# Reshaping a minibinder against a Pseudoalteromonas regulator

The target is a helix-turn-helix transcriptional regulator from Pseudoalteromonas, or possibly one domain of it. The site combines nonpolar patches near its N-terminus, a run of basic side chains, and a C-terminal stretch carrying both acids and bases.

Target sequence: MNINKDLLGIISTSKGAASIVKRKLDKKGINSSIAAHKIGVNPSTLSRFFNGSDLSISLAAKLSHHFGFDVETLFNLEAQKKAHAAKKLNID

Starting binder, 89 residues with three helices: QIDLDEALVAAMDEDEDEGGDDEVDQLIERTLRILTDIYQALQEQLNQLQQSGGDQQDQQEIQELIEQAQALIQIFQRLLRRRRRRRRA

Modelled complex:
């Protein structure tokens, strides 16, 4: 088995917490404006998160409270995405 | 074979009405089995490279994949435990 390329494609989760949150909201038919209003943030805050801004503690708590996301999982996904991106940049 | 993003979304979906809870748990368990098999294969490949004095860059790439697989296993294990706690409540 050529593990280098096939496994990188299978287990790479470059999408992070934002992708998973957006996918669940889209599945439920909830646009970002409605979601932002429901959780009590400016729509631009949620839009920037979906476009690559870091997940804040406050936003994670609001997503958990209003939509049932698991806070630890959201941050684990975010950490894995950031660690993967940092390793690709070859930062020493 | 498996779509990790779909499995994550399904595993985190607490707002869905019941209906498919056992099927989601089975999806998580199958995903864990696949990830565990990959983790074991990567460890075996790393052992072979270390024993043969293989290229250090290849060893680092495999070690990074091992760490990514381990992180995903922990995420899915936590989500499965969380889902089982919710059904008991």
């Amino acid at each position: 088995m050529n593990i280098n390329k096939d496994l990188l494609g299978i287990i790479s989760t470059s999408k992070g917490a934002a992708s998973i949150v957006k996918r669940k909201l889209d599945k439920k038919g909830i646009n970002s404006s409605i979601a932002a209003h429901k959780i009590g943030v400016n729509p631009s805050t949620l839009s920037r998160f979906f476009n690559g801004s870091d997940l804040s503690i406050s936003l994670a708590a609001k997503l958990s409270h209003h939509f049932g996301f698991d806070v630890e999982t959201l941050f684990n996904l975010e950490a894995q995405k950031k660690a993967h991106a940092a390793k690709k940049l070859n930062i020493d | 074979q498996i779509d990790l993003d779909e499995a994550l979304v399904a595993a985190m979906d607490e707002d869905e009405d019941e209906g498919g809870d056992d099927e989601v748990d089975q999806l998580i368990e199958r995903t864990l089995r696949i990830l565990t098999d990959i983790y074991q294969a990567l460890q075996e490949q790393l052992n072979q490279l270390q024993q043969s004095g293989g290229d250090q860059q290849d060893q680092q790439e495999i070690q990074e994949l091992i760490e990514q697989a381990q992180a995903l296993i922990q995420i899915f294990q936590r989500l499965l435990r969380r889902r089982r706690r919710r059904r008991r409540a």

Every structure and binding outcome here is computed, not measured. Each mutant is built on the best design so far, the reference, and target residues are always identified as such.

## Mutant 1

The L4E/E67D mutant is predicted to underperform the reference. In helix 1, L4 rests against target I10, a poor neighbour for a carboxylate. In helix 3, shortening E67 may strain its salt bridge to target K87. The mutant has no reliable pose to check either idea against.

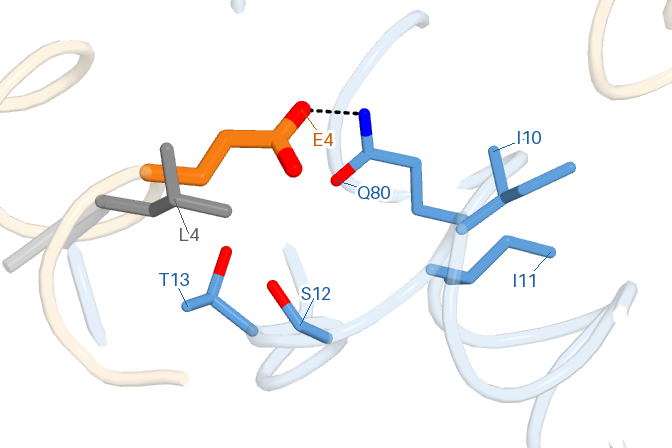
L4E near target I10 and I11, with the old side chain gray, the new one orange and target residues blue. Here and below, any dashes link polar atoms that lie close in one sampled model; the description keeps to bonds found in a majority of the models.

## Mutant 2

When V9D and R82N are introduced, predicted binding weakens. V9 lies against target I20, R23 and K24, while R82 pairs with target D70 and hydrogen-bonds to the target's G68 backbone. The mutant's placement is uncertain, but burying an acid or losing those polar links could each hurt.

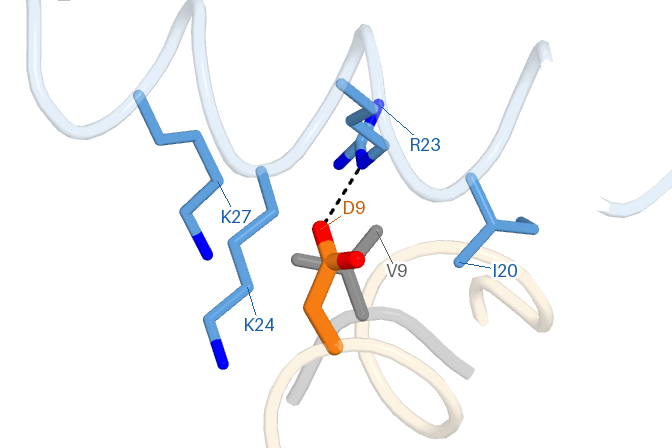
V9D beside target I20, R23 and K24.

## Mutant 3

The D13Y/L42E mutant probably binds about equally well in the model, and the reference stays. Loop residue D13 pairs with target K27, and L42 in helix 2 touches target I3. Both swaps look disruptive, and without a dependable pose the tie goes unexplained.

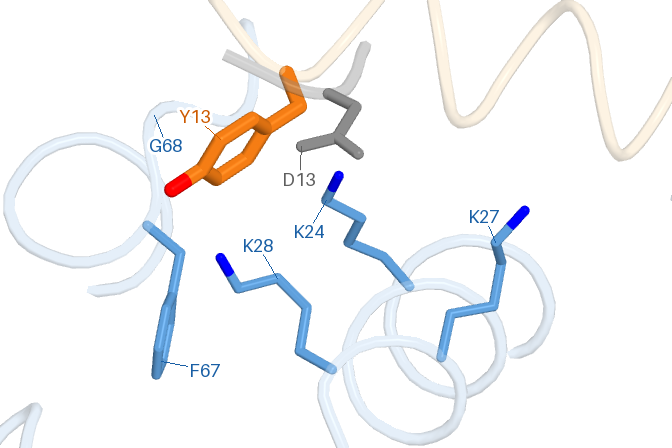
D13Y near target K24, K27 and K28.

## Mutant 4

With L4N and L8N, modelled binding is impaired. These helix 1 leucines cover target I10 and I20, respectively. No convincing pose emerges; small polar amides presumably cover isoleucines poorly.

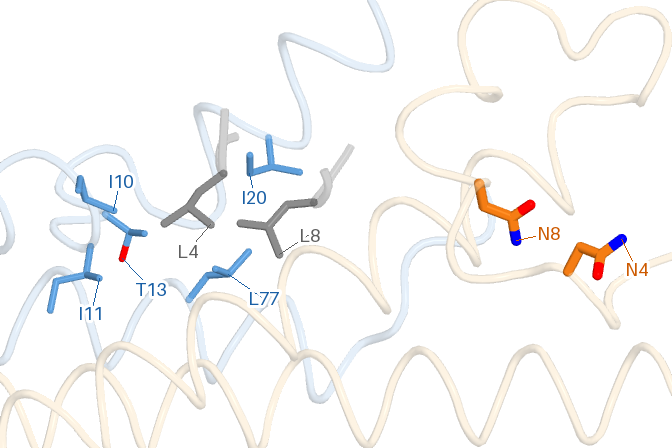
L4N and L8N overlaid on the reference pose, near target I10 and I20.

## Mutant 5

D3M with E6F is a predicted step back from the reference. Both acids, at the binder's N-terminal end, form salt bridges with target R23. Neutral replacements forfeit that pairing, which may be why the mutant cannot be placed reliably.

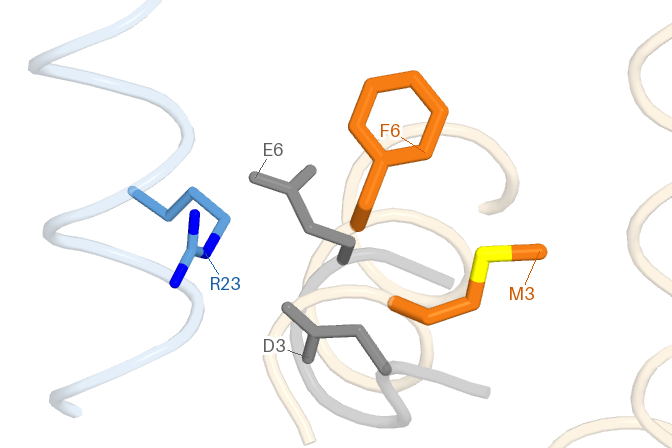
D3M and E6F around target R23.

## Mutant 6

For L8R/R78V, we'd expect weaker binding than the reference's. The first mutation puts a charge where leucine meets target I20; the second removes helix 3's salt bridges from R78 to target D70 and E72. Either could be responsible, and the new pose is unresolved.

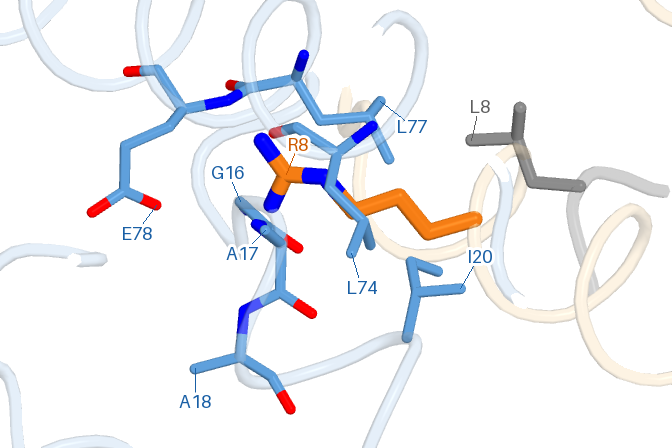
L8R overlaid on the reference pose, near target I20 and L77.

## Mutant 7

Predicted binding of I62Q/L65E parallels that of the reference, which is kept. Position 62 has no consistent contact before or after. L65 sits against target L8 and I11, whereas glutamate only grazes target L8. Binder A41 picks up target I3, perhaps compensating.

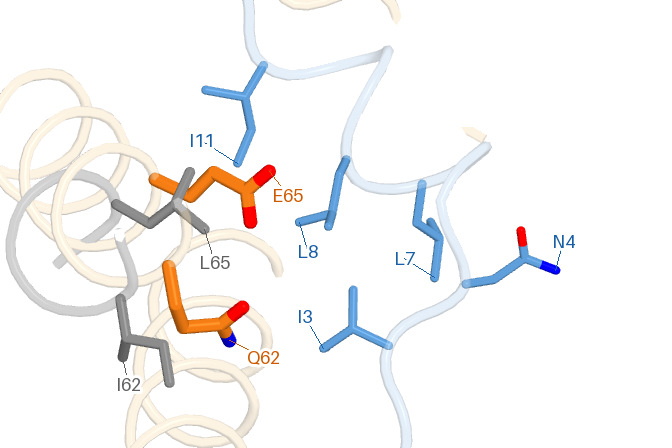
I62Q and L65E near target I3, L8 and I11.

## Mutant 8

Introducing I75M and R82K improves predicted binding, and both carry forward. In helix 3, I75 touches target N76; the longer, flexible methionine also reaches target L77. Lysine keeps the salt bridge to target D70 but drops the hydrogen bond to the target's G68 backbone. Added nonpolar contact plausibly helps, though the mutations aren't separated.

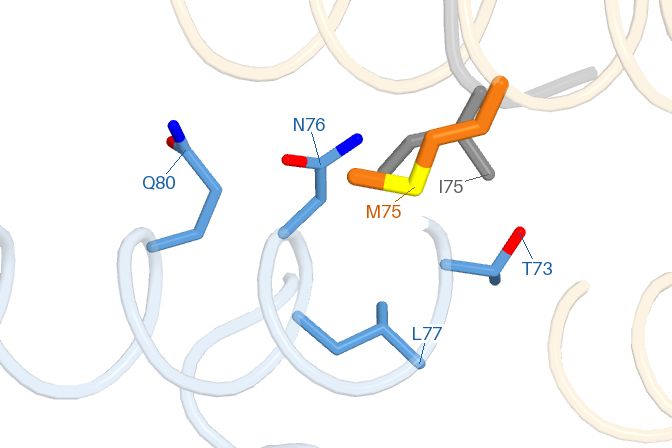
I75M beside target N76 and L77.

## Mutant 9

The E64F/K82L mutant probably binds better, by the model, and becomes the reference. E64 touches only target K87, while phenylalanine spreads across target A83, H84 and K87, a surface that should suit a flat ring. L82 still touches target D70, without the salt bridge. The pose also shifts, so the gain may not be purely local.

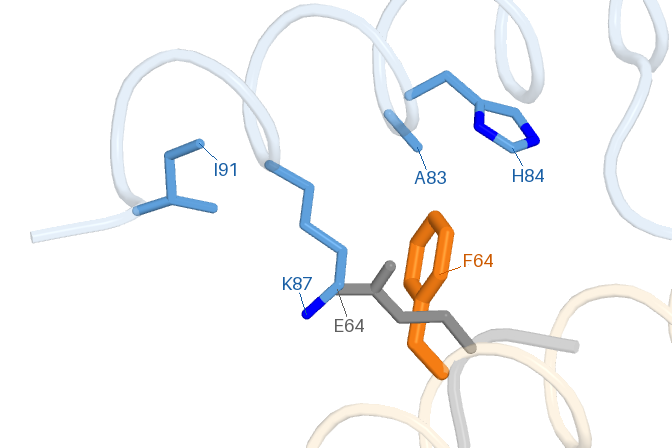
E64F against target A83, H84 and K87.

## Mutant 10

Under M12Q and L65W, computed binding is improved, and both are kept. At the end of helix 1, glutamine retains methionine's contacts with target F69 and T73 and its backbone hydrogen bond to target K24, and adds a hydrogen bond to the target's D70 backbone. Tryptophan still covers target L8 and I11 but extends to target H84. Either addition could contribute.

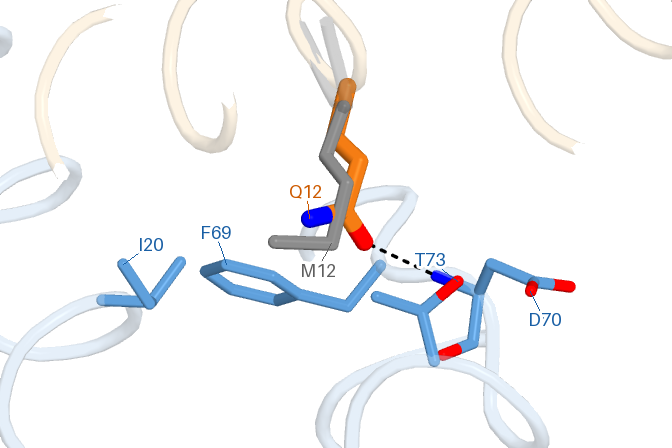
M12Q near target F69, D70 and T73.

## Mutant 11

G20E with Q68I is a predicted regression. Position 20 makes no lasting contact either way. In helix 3, isoleucine still touches target Q80, but Q68's backbone hydrogen bond to it disappears. That may be the cost, though an effect of G20E on helix 2 can't be excluded.

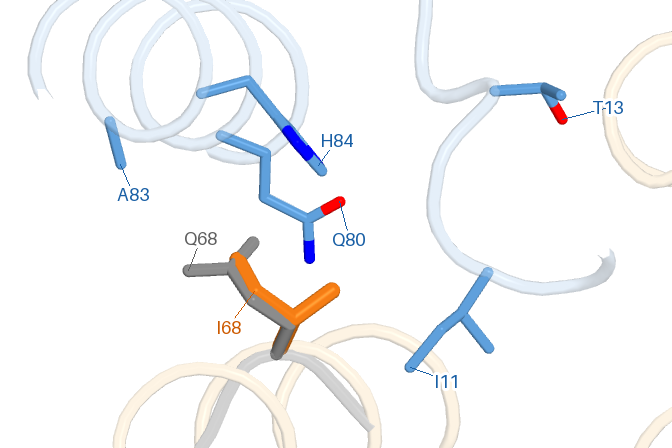
Q68I beside target Q80, A83 and H84.

## Mutant 12

For D5I/Q60S/L72N, we'd expect stronger binding, and all three enter the reference. I5 gives up a salt bridge to target K15 and adds target S19 to its contacts with target I20 and R23. N72 trades leucine's packing for hydrogen bonds to target T13, Q80 and the I11 backbone. Position 60 stays out of contact. I read this as better-matched chemistry at 5 and 72, though neither is tested alone here.

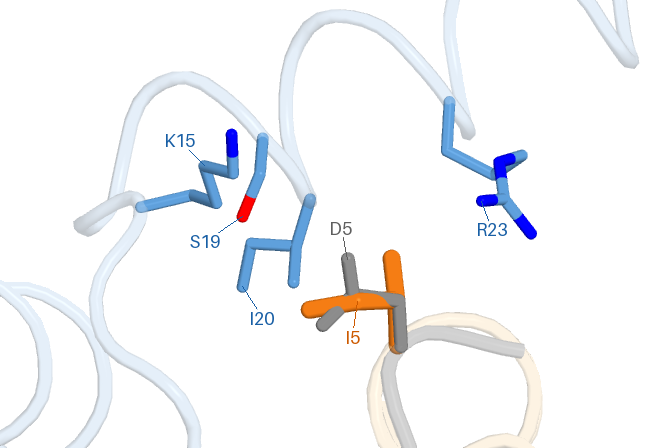
D5I among target K15, S19, I20 and R23.

## Mutant 13

The L4F/E6K/A71W mutant is predicted to fall far below the reference, with no trustworthy pose. L4 fits against target I10, I11 and T13, and A71 just brushes target Q80, so large rings may crowd both spots. E6K also puts a positive charge where glutamate pairs with target R23 and K27.

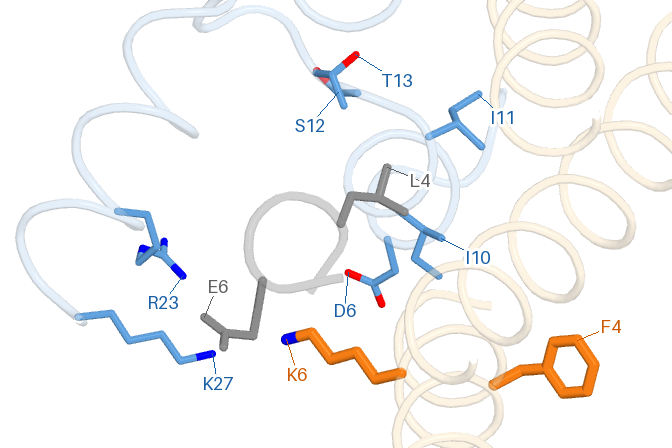
L4F and E6K overlaid on the reference pose, near target I10, I11, R23 and K27.

## Mutant 14

When Q1D, L4M and F64L go in, predicted binding drops sharply and the pose becomes uncertain. Q1 has no regular target partner. The likelier causes are losing leucine's branched shape against target I10 and I11, or losing the ring across target A83, H84 and K87.

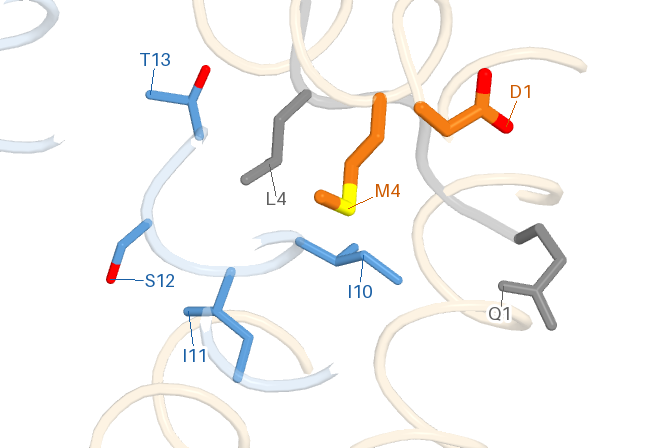
Q1D and L4M, with target I10, I11 and T13.

## Mutant 15

The W65Y/L82K mutant probably binds worse, according to the model. Tyrosine keeps target L8, I11 and S12 but no longer reaches target H84. Lysine restores the salt bridge to target D70, which apparently isn't enough to offset the smaller ring.

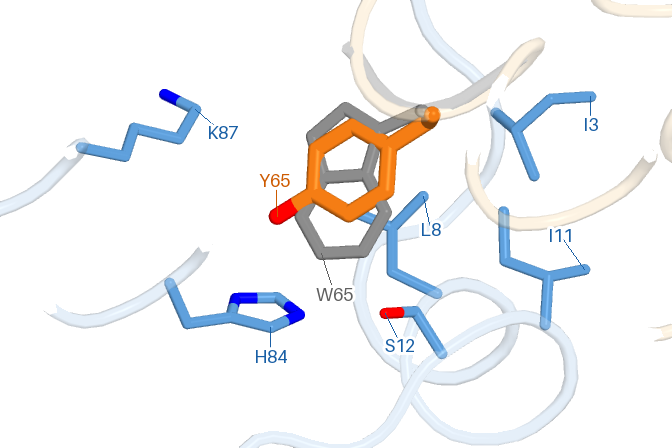
W65Y near target L8, I11, S12 and H84.

## Mutant 16

With W65L and N72L, both returns to the starting residues, modelled binding is impaired. L65 loses target S12 and H84, and L72 touches target I11 without asparagine's hydrogen bonds. This supports the value of W65 and N72 together, without apportioning it.

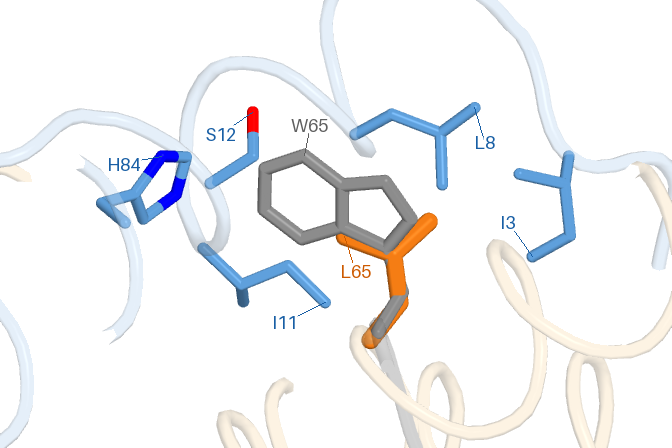
W65L near target L8, I11, S12 and H84.

## Mutant 17

D3E with D58F is a predicted setback. Glutamate keeps the charge yet loses D3's salt bridge to target R23, suggesting that length matters, and neighbouring L4 slips off target I10 and I11. In helix 3, D58 skims target M1, while phenylalanine finds no stable partner.

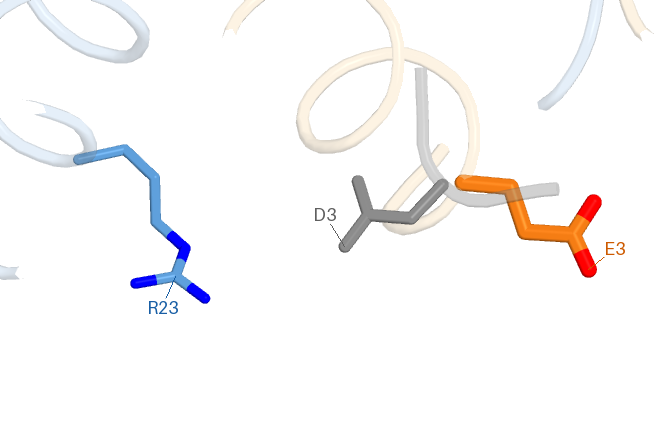
D3E near target R23.

## Mutant 18

For E16S/A69Y, we'd expect weaker binding. Loop position 16 has no persistent contact in either form. A69 sits against target I11, whereas tyrosine meets target L8 and I10 instead, and binder N72 loses its hydrogen bond to the target's I11 backbone. The bulk probably disturbs a close fit.

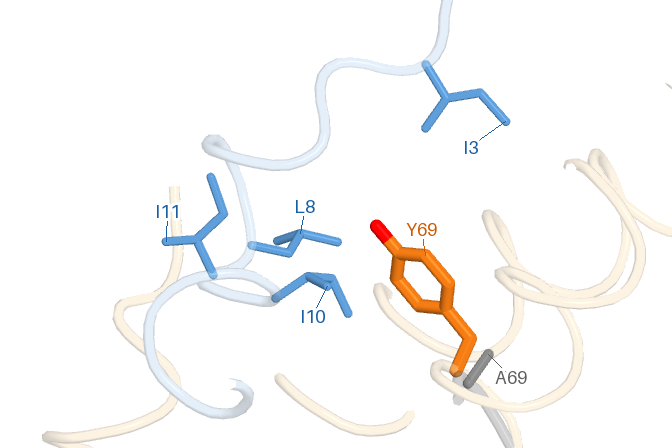
A69Y among target L8, I10 and I11.

## Mutant 19

The Q12L/R78L mutant's predicted binding is far poorer than the reference's. Leucine can supply neither Q12's side-chain hydrogen bond to the target's D70 backbone nor R78's salt bridges to target D70 and E72. No credible pose remains, plausibly because both polar anchors go at once.

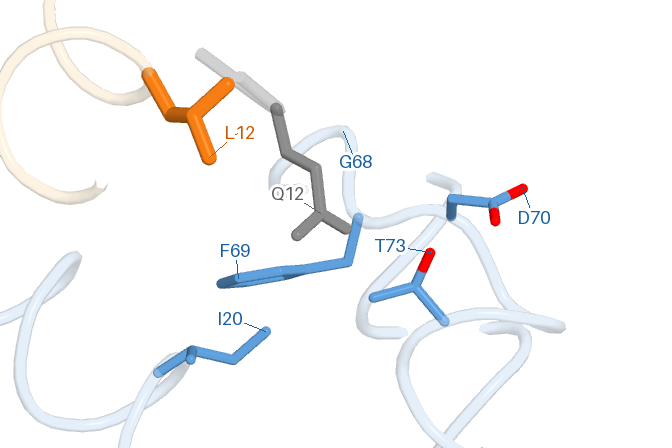
Q12L overlaid on the reference pose, near target F69, D70 and T73.

## What this target wants

The best design is mutant 12, carrying D5I, M12Q, Q60S, E64F, L65W, L72N, I75M and R82L. It has a confidently modelled interface and is predicted to bind far better than the start.

Final sequence: QIDLIEALVAAQDEDEDEGGDDEVDQLIERTLRILTDIYQALQEQLNQLQQSGGDQQDQSEIQFWIEQAQANIQMFQRLLRLRRRRRRA

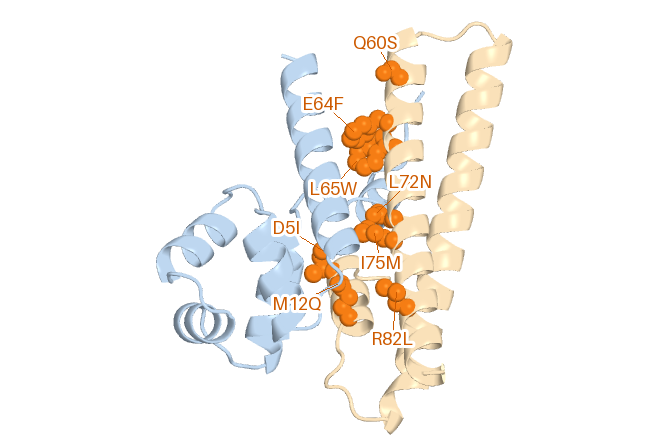
The final complex, with the target pale blue, the binder pale orange and side chains that differ from the start as orange spheres.

Because mutations come in groups, individual preferences remain inferences. On helix 1, the predictions favor aliphatic side chains: L4 against target I10 and I11, and I5, L8 and V9 around target I20. Beside these, they favor acids at binder positions 3 and 6 facing target R23, and Q12 reaching the target's D70 backbone. Helix 2 adds nonpolar cover over target I3, L7 and I11.

On helix 3, they favor aromatic F64 and W65 around target H84, a small A69 against target I11, and hydrogen-bonding N72 between target T13 and Q80. M75 reaches target L77, and R78 pairs with target D70 and E72. Position 82 needs no charge; leucine serves.

The predictions argue against polar or charged residues at binder positions 4, 8 and 9, even nonpolar substitutes for L4, smaller side chains at 64 and 65, bulk at 69, and stripping the polar groups from 3, 6, 12, 72 and 78.